# Fitting a nanobody to a Haladaptatus barrel protein

The site posed a problem of mixed chemistry: acidic side chains, which are costly to strip of water, lay among hydrophobic groups and exposed backbone. A binder had to cover the greasy parts while finding hydrogen-bond partners for the polar ones. The target was a stress-response A/B barrel domain-containing protein from an unclassified Haladaptatus, and the binder was a 118-residue nanobody. All structures and binding outcomes here were predicted by computer, and none was measured.

Target sequence: MSSNITQDKHVKLFVRVNPSLGAEQQKQEVIDRLRTLEQKGKIGNVDVHVWRREIRIDGPLKETEYHKSVMNHVDEFERWLAENNTSMDDFFSHRDIDSSISNERYSVISLPFICLAVYQDDELRDFYPHRDSATPHTVHDGLDRLEIEDSRKGTQ

Starting nanobody: QVQLVESGGGLVQAGGSLRLSCAASGSISRFGKMGWYRQAPGKERELVAAIVISNDSTYYADSVKGRFTISRDNAKNTVYLQMNSLKPEDTAVYYCAAMGLVSDFAYWGQGTQVTVSS

Folding the sequences together gives this model.
């Protein structure tokens, strides 16, 4: 670990494509706060990923780079959430579809409007949102935590 | 940390019934699926029954269909296997497993012995 970048965290922000005016303003506020931390050199890279409302687990588009990327991240997030006693279904709702029209059976996973993944040493260290028992931890809680750590580091 | 503790195994006469329980540390809602595997001496571990936690979809091995029923109780964070019409061929160590929906992780219990005498 580099001693000059002891808290060099890499952040991925996942946001839904959504035309709602209020939702867009909320997304931009989160992005702006992360970019401020990045510009100050208090966190490393901030990568913003855009995803749709849902993804079909085993659909015909499974070989696309978008589908592979989303599923790889969801895989990683499910593992982290299970280890941290959080239901994936609270934030990545799963539905089985049985279409009599097409004679297809398939599964879809809803993707959150916004989620924040914090990496250190190439490991997923924090994910928002999640729950600690009954206590929710939101994306804004994750931002507050990152900003508090920045303030403490700046004071020293 | 995930811990799974099986109970309810034992010795039973052929044609009898047992109910296995698997109590999880913390919420079972964190898993995509839970299920039961069994392993007889000298054989490979095989899937017996599974339940998808989000919607209660179930799977049963052909050898146990109609005789075994998997169910869950979210309030107790417990999954059950009701085993009826037991046969000597059902003799095995039964393991509880908690698995991802998308991810390939699996957590395992220590196992509980079921012995069916003729």
């Amino acid at each position: 670990m580099s001693s000059n970048i002891t808290q060099d965290k890499h952040v991925k922000l996942f946001v839904r494509v959504n035309p709602s005016l209020g939702a867009e303003q909320q997304k931009q506020e989160v992005i702006d706060r992360l970019r401020t931390l990045e510009q100050k050199g208090k966190i490393g890279n901030v990568d913003v990923h855009v995803w749709r409302r849902e993804i079909r687990i085993d659909g015909p588009l499974k070989e696309t780079e978008y589908h592979k990327s989303v599923m790889n991240h969801v895989d990683e997030f499910e593992r982290w959430l299970a280890e941290n006693n959080t239901s994936m279904d609270d934030f990545f709702s799963h539905r089985d579809i049985d279409s009599s029209i097409s004679n297809e059976r398939y599964s879809v996973i809803s993707l959150p409007f916004i989620c924040l993944a914090v990496y250190q040493d190439d490991e997923l260290r924090d994910f928002y949102p999640h729950r600690d028992s009954a206590t929710p931890h939101t994306v804004h809680d994750g931002l507050d935590r990152l900003e508090i750590e920045d303030s403490r580091k700046g004071t020293q | 940390q995930v811990q799974l503790v099986e109970s309810g195994g034992g010795l039973v006469q052929a044609g009898g019934s047992l109910r296995l329980s698997c109590a999880a540390s913390g919420s079972i809602s964190r898993f995509g699926k839970m299920g039961w595997y069994r392993q007889a001496p000298g054989k490979e571990r095989e899937l017996v029954a599974a339940i998808v936690i989000s919607n209660d979809s179930t799977y049963y091995a052909d050898s146990v269909k109609g005789r075994f029923t998997i169910s869950r109780d979210n309030a107790k964070n417990t999954v059950y296997l009701q085993m009826n019409s037991l046969k000597p061929e059902d003799t095995a160590v039964y393991y509880c497993a908690a698995m991802g929906l998308v991810s390939d992780f699996a957590y395992w219990g220590q196992g509980t012995q079921v012995t069916v005498s003729s």

Numbering runs sequentially along each chain, without an antibody scheme. Initially, the binder's CDR3 loop lay against the target's helical face around Asp75, Glu78 and Arg79. CDR1 met target Ala82 and the following loop, while CDR2 reached target strand residues His94 and Asp96. Each candidate was made from the best design so far, called the parent.

Candidate 1. Arginine 30 to lysine, aspartate 104 to serine and phenylalanine 105 to glutamine were modeled together and appeared to impair binding severely. In the parent, Arg30 had hydrogen-bonded to the backbone of target Ala82, Asp104 had formed a salt bridge with target Arg79, and Phe105 had rested on the helix. No reliable pose emerged, perhaps because charge pairing and aromatic packing were removed together.

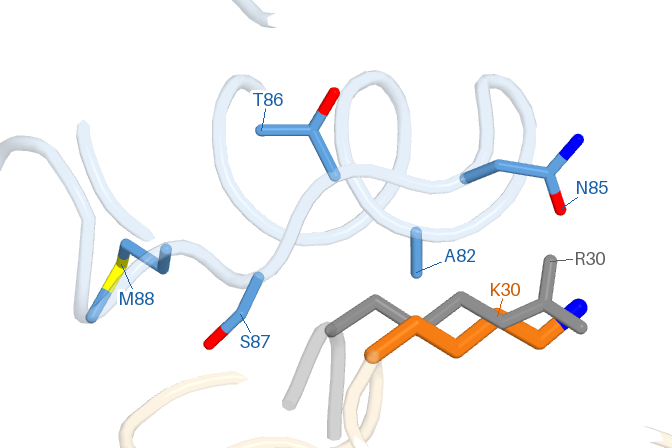
Arginine 30 to lysine, with the old side chain gray, the new one orange, and target residues including Ala82 and Asn85 blue. Dashes in these pictures mark polar contacts in a single prediction; the description keeps to bonds found in a majority of the models.

Candidate 2. Carrying asparagine 55 to valine, leucine 101 to tyrosine and serine 103 to threonine, the binder was predicted to bind far worse than the parent. Valine could not reproduce Asn55's hydrogen bond to target Asp96, and the larger CDR3 residues may have crowded target Glu78. The pose was too uncertain to tell.

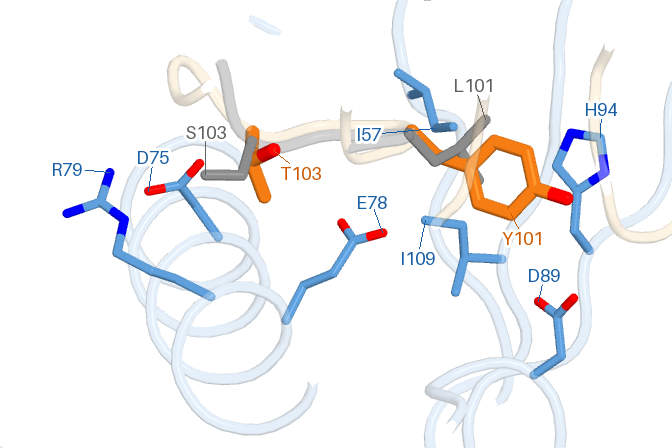
Leucine 101 to tyrosine and serine 103 to threonine, with target Asp75, Glu78 and His94.

Candidate 3. The binder was altered by serine 103 to tryptophan and aspartate 104 to glutamine, and its predicted grip loosened. Ser103 had hydrogen-bonded to target Asp75, Glu78 and Arg79, whereas tryptophan, probably too bulky, found no lasting partner. Gln104 leaned on target Asp75 without replacing the salt bridge, and CDR1 and CDR2 contacts also shifted.

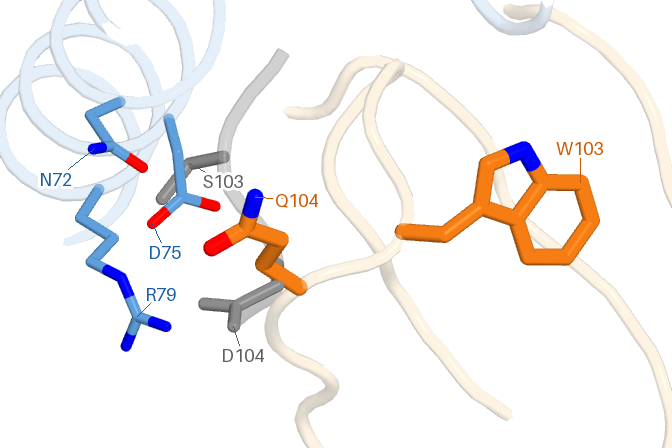
Serine 103 to tryptophan and aspartate 104 to glutamine near target Asp75 and Arg79, with the old binder overlaid on the new pose.

Candidate 4. Assessed with serine 29 to isoleucine, arginine 30 to lysine and serine 103 to aspartate, the variant was expected to bind much less strongly. It could not be placed confidently. Ser103 had sat against target Asp75 and Glu78, so an added negative charge there was plausibly repelled.

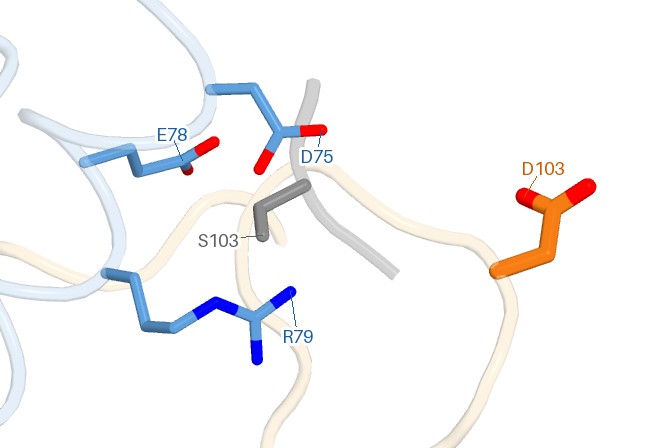
Serine 103 to aspartate, overlaid on the parent's pose beside target Asp75, Glu78 and Arg79.

Candidate 5. Modeling glycine 100 to tyrosine with phenylalanine 105 to tyrosine suggested greatly impaired binding. Gly100 had only grazed target Glu78, while Phe105 had covered target Glu78, Arg79 and Ala82. There may have been no room for an extra ring and hydroxyl groups, though no dependable structure confirmed this.

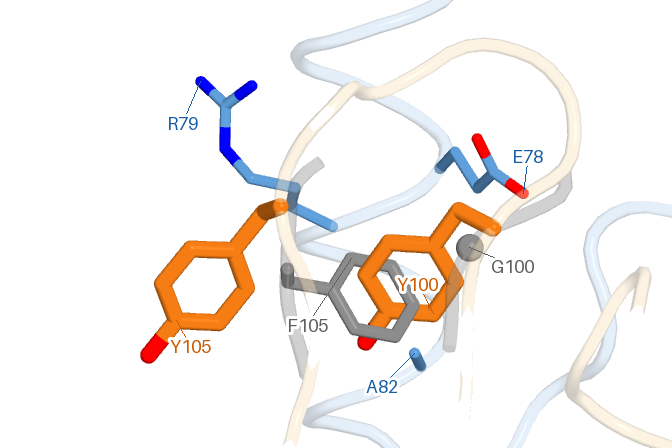
Glycine 100 and phenylalanine 105 to tyrosine, with target Glu78, Arg79 and Ala82.

Candidate 6. Carrying leucine 101 to asparagine, serine 103 to glycine and aspartate 104 to tyrosine, the binder was predicted to bind better and became the parent. Leu101 had rested on target His94. Asn101 kept its backbone bond to target Glu78, added side-chain hydrogen bonds to that glutamate and the target's Phe92 backbone, and touched target Ile109. Gly103 gave up serine's bonds, while Tyr104 traded the salt bridge for packing along target Met71, Asn72 and Asp75, plus a backbone bond to Asp75. The amide and the broad ring apparently outweighed the losses, although no substitution was tested alone.

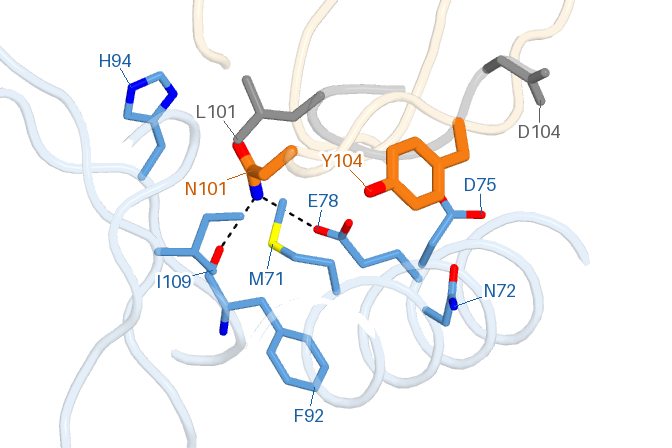
Leucine 101 to asparagine and aspartate 104 to tyrosine, with target Met71, Asp75, Glu78 and Phe92.

Candidate 7. The new parent was altered by glycine 103 to histidine and tyrosine 104 to asparagine, and its computed grip loosened sharply. His103 made no stable contact, and Asn104 touched target Asp75 without reaching Met71 or Asn72. Binder Phe105 also lost its backbone bond to target Asp75, suggesting a less well seated loop.

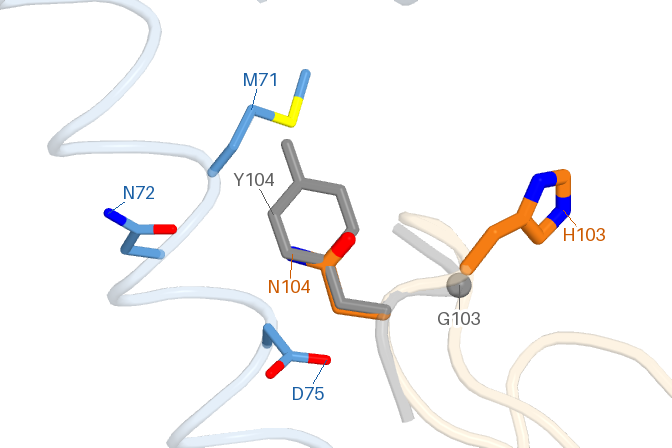
Glycine 103 to histidine and tyrosine 104 to asparagine, with target Met71, Asn72 and Asp75.

Candidate 8. Binding was assessed for serine 27 to asparagine, asparagine 101 to isoleucine and glycine 103 to serine, and was predicted to be much weaker. Position 27 kept its backbone bond to target Asn85, but Ile101 could not make the amide's hydrogen bonds. Ser103 regained contact with target Asp75 and Glu78, yet binder Tyr104 and Phe105 lost their backbone bonds to Asp75. Restoring an old contact may have cost the neighbors theirs.

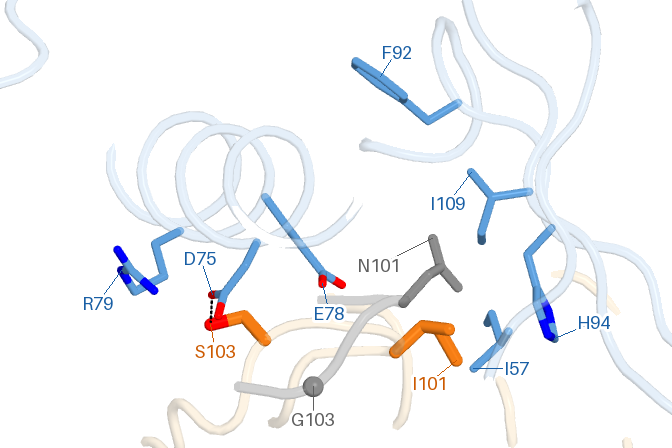
Asparagine 101 to isoleucine and glycine 103 to serine, with target Asp75, Glu78 and Phe92.

Candidate 9. Arginine 30 to glycine, asparagine 55 to tyrosine and tyrosine 107 to tryptophan appeared, when modeled, to impair binding greatly. The old side chains had hydrogen-bonded to the target's Ala82 backbone, His94 backbone and Glu83, respectively. All three loops changed and no trustworthy pose remained, so the cause stayed unresolved.

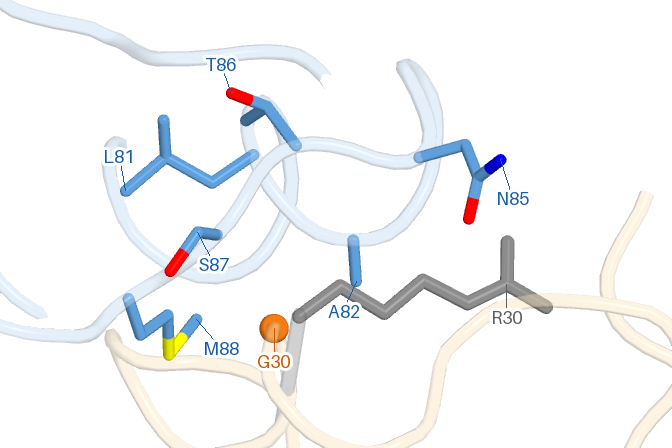
Arginine 30 to glycine, overlaid on the parent's pose beside target Ala82 and Asn85.

Candidate 10. With arginine 30 to valine and phenylalanine 31 to tyrosine, the binder was predicted to bind better, and it became the parent. Val30 lost arginine's hydrogen bond but nestled against target Ala82, Asn85, Thr86 and Ser87, bonding backbone to backbone with target Met88. A compact side chain may have let the chains approach. Tyr31 rested on target Ala82 as phenylalanine had, and its share of the gain was unclear. Elsewhere, binder Ser54 and Asn101 gained contacts with target Asp89.

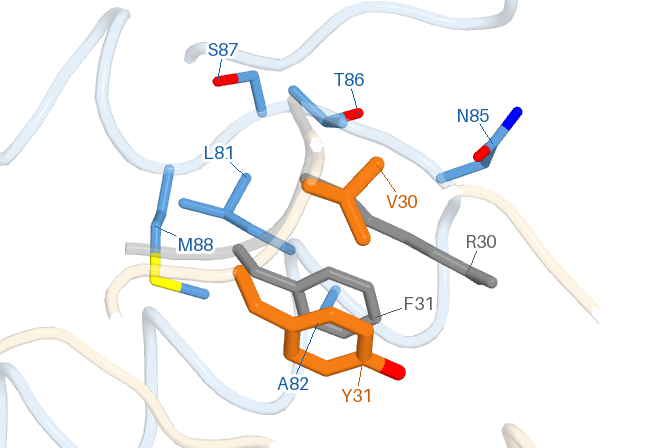
Arginine 30 to valine and phenylalanine 31 to tyrosine, with target Ala82 and Asn85 through Met88.

Candidate 11. This parent was altered by tyrosine 31 to valine, serine 57 to histidine and valine 102 to phenylalanine, and its predicted hold weakened greatly. Ser57 had hydrogen-bonded to target Asp96, and Val102 had fitted among target Met71, Val74, Asp75 and Ile109. Phenylalanine may have overfilled that largely hydrophobic patch, but the pose was uncertain.

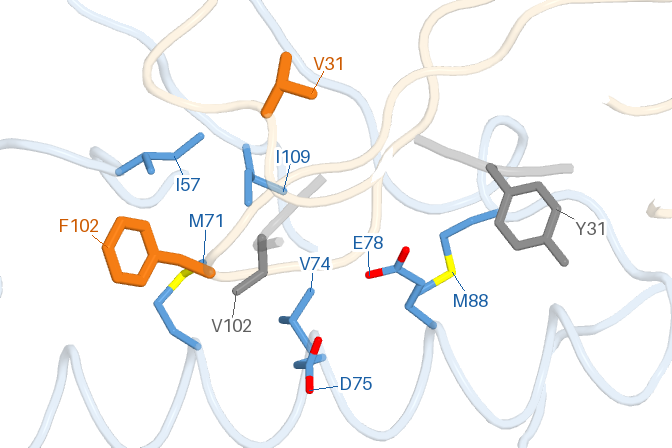
Valine 102 to phenylalanine and tyrosine 31 to valine, with target Met71, Val74, Met88 and Ile109.

Candidate 12. The variant with tyrosine 31 to phenylalanine and valine 102 to glycine was computed to bind far less strongly. No convincing pose was found. Earlier parents had tolerated Phe31, so the likelier cause was Gly102, which removed a hydrophobic anchor and would make the loop more flexible.

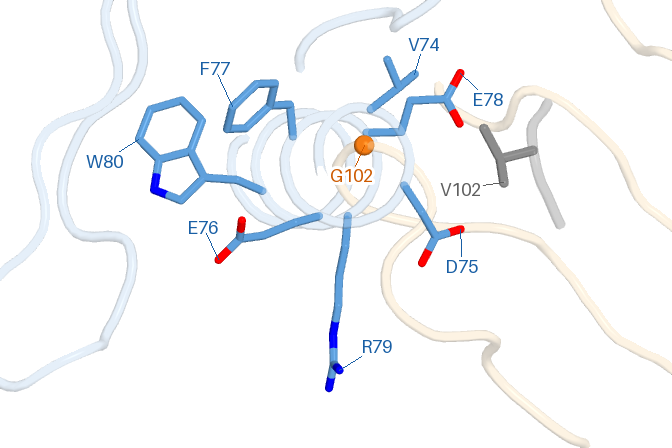
Valine 102 to glycine, overlaid on the parent's pose beside target Val74, Asp75 and Glu78.

Candidate 13. Modeled together, tyrosine 31 to phenylalanine, glycine 32 to leucine and asparagine 101 to valine appeared to impair binding severely. Valine lacked the amide that had bonded to target Glu78, Asp89 and Phe92, and Leu32 added bulk where glycine had just brushed target Met88. Without a reliable pose, either explanation remained possible.

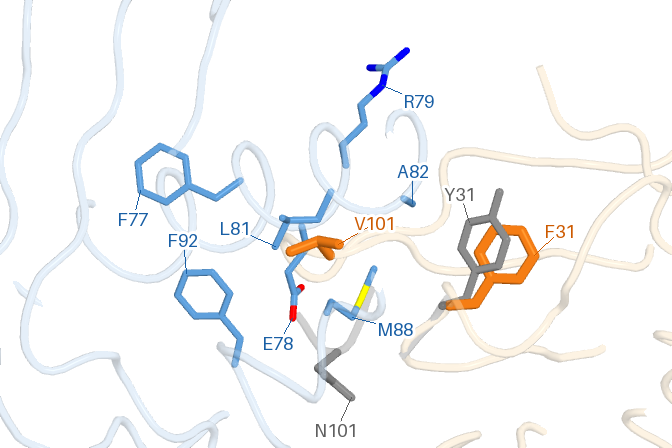
Asparagine 101 to valine and tyrosine 31 to phenylalanine, overlaid on the parent's pose near target Glu78, Ala82 and Phe92.

Candidate 14. Carrying valine 30 to arginine and asparagine 101 to leucine, the binder was predicted to bind far worse. Both substitutions restored starting residues, yet the complex could not be modeled confidently. They presumably undid the close fit at target Met88 and the polar network around target Glu78.

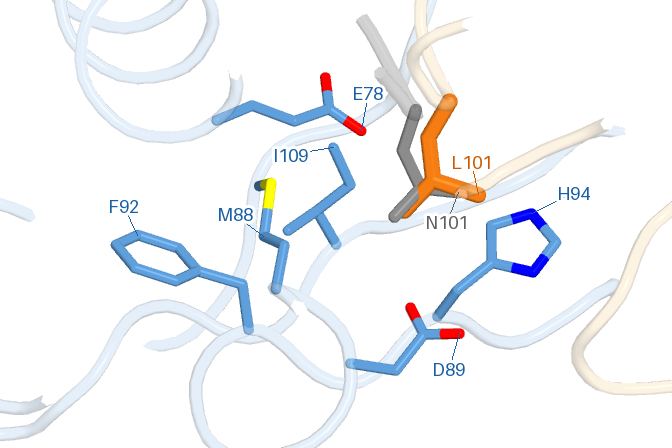
Asparagine 101 to leucine, with target Glu78, Asp89 and Phe92.

Candidate 15. The binder received glycine 103 to serine and phenylalanine 105 to tyrosine, and its expected grip loosened drastically. Gly103 had scarcely met target Asp75, while Phe105 had lain across target Asp75, Glu78 and Arg79. The new hydroxyl groups may have disturbed the loop's seating, though no firm pose showed how.

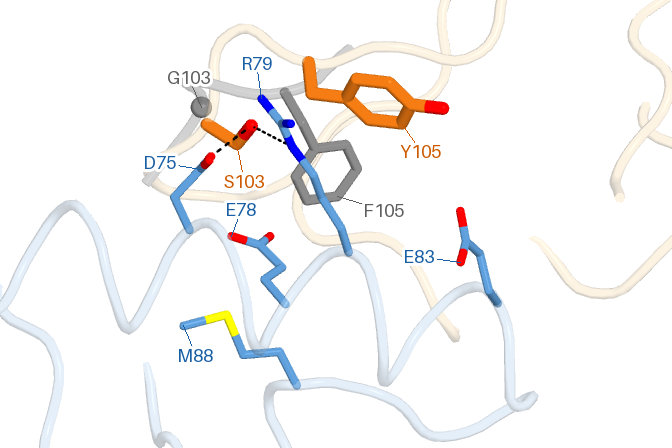
Glycine 103 to serine and phenylalanine 105 to tyrosine, with target Asp75, Glu78 and Arg79.

Candidate 16. Assessed with tyrosine 31 to phenylalanine, asparagine 101 to phenylalanine and tyrosine 104 to asparagine, the variant was predicted to bind much less strongly. Phe31 still touched target Ala82. Phe101 lay against target Ile57, His94 and Ser107 but lacked the amide's bonds, and Asn104 kept only packing against target Asp75. Binder Val30 also lost its bond to target Met88. The new aromatic contacts apparently could not compensate.

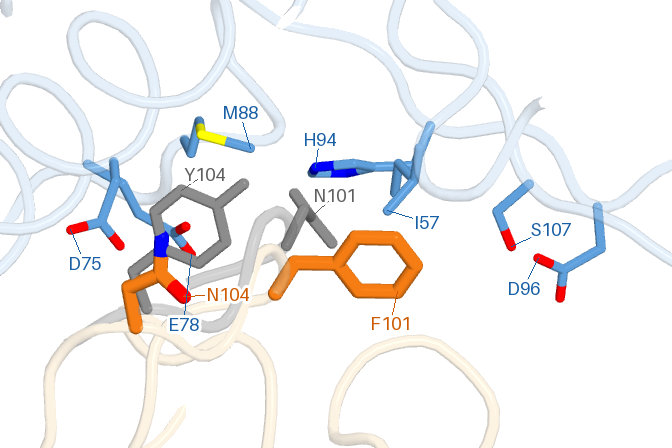
Asparagine 101 to phenylalanine and tyrosine 104 to asparagine, with target Ile57, Asp75, His94 and Ser107.

The best design was candidate 10, which combined Val30 and Tyr31 with Asn101, Gly103 and Tyr104 from candidate 6. It was predicted to bind far better than the starting nanobody, with moderate confidence in the modeled interface.

Final sequence: QVQLVESGGGLVQAGGSLRLSCAASGSISVYGKMGWYRQAPGKERELVAAIVISNDSTYYADSVKGRFTISRDNAKNTVYLQMNSLKPEDTAVYYCAAMGNVGYFAYWGQGTQVTVSS

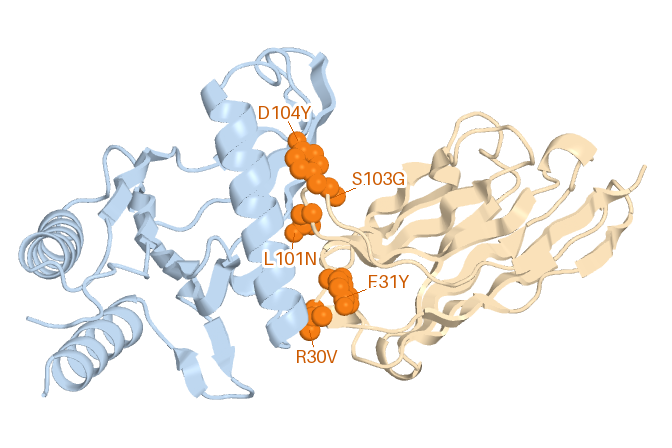
The final complex, with the target pale blue, the binder pale orange and side chains that differ from the start as orange spheres.

The predictions favored an interface carried mainly by binder CDR3: asparagine at 101 to bond with target Glu78, Asp89 and the Phe92 backbone, a modest hydrophobe such as valine at 102, and glycine at 103. Tyrosine at 104 and phenylalanine at 105 covered the helix while their backbones engaged target Asp75. In CDR1, the favored pairing was compact valine at 30 beside the target's loop and an aromatic ring at 31 against target Ala82.

The predictions disfavored designs with hydrophobic replacements at 101, a much larger or smaller residue at 102, bulk or negative charge at 103, a short polar replacement at 104, or tyrosine at 105. Because substitutions always came in groups, each of these preferences remained an inference.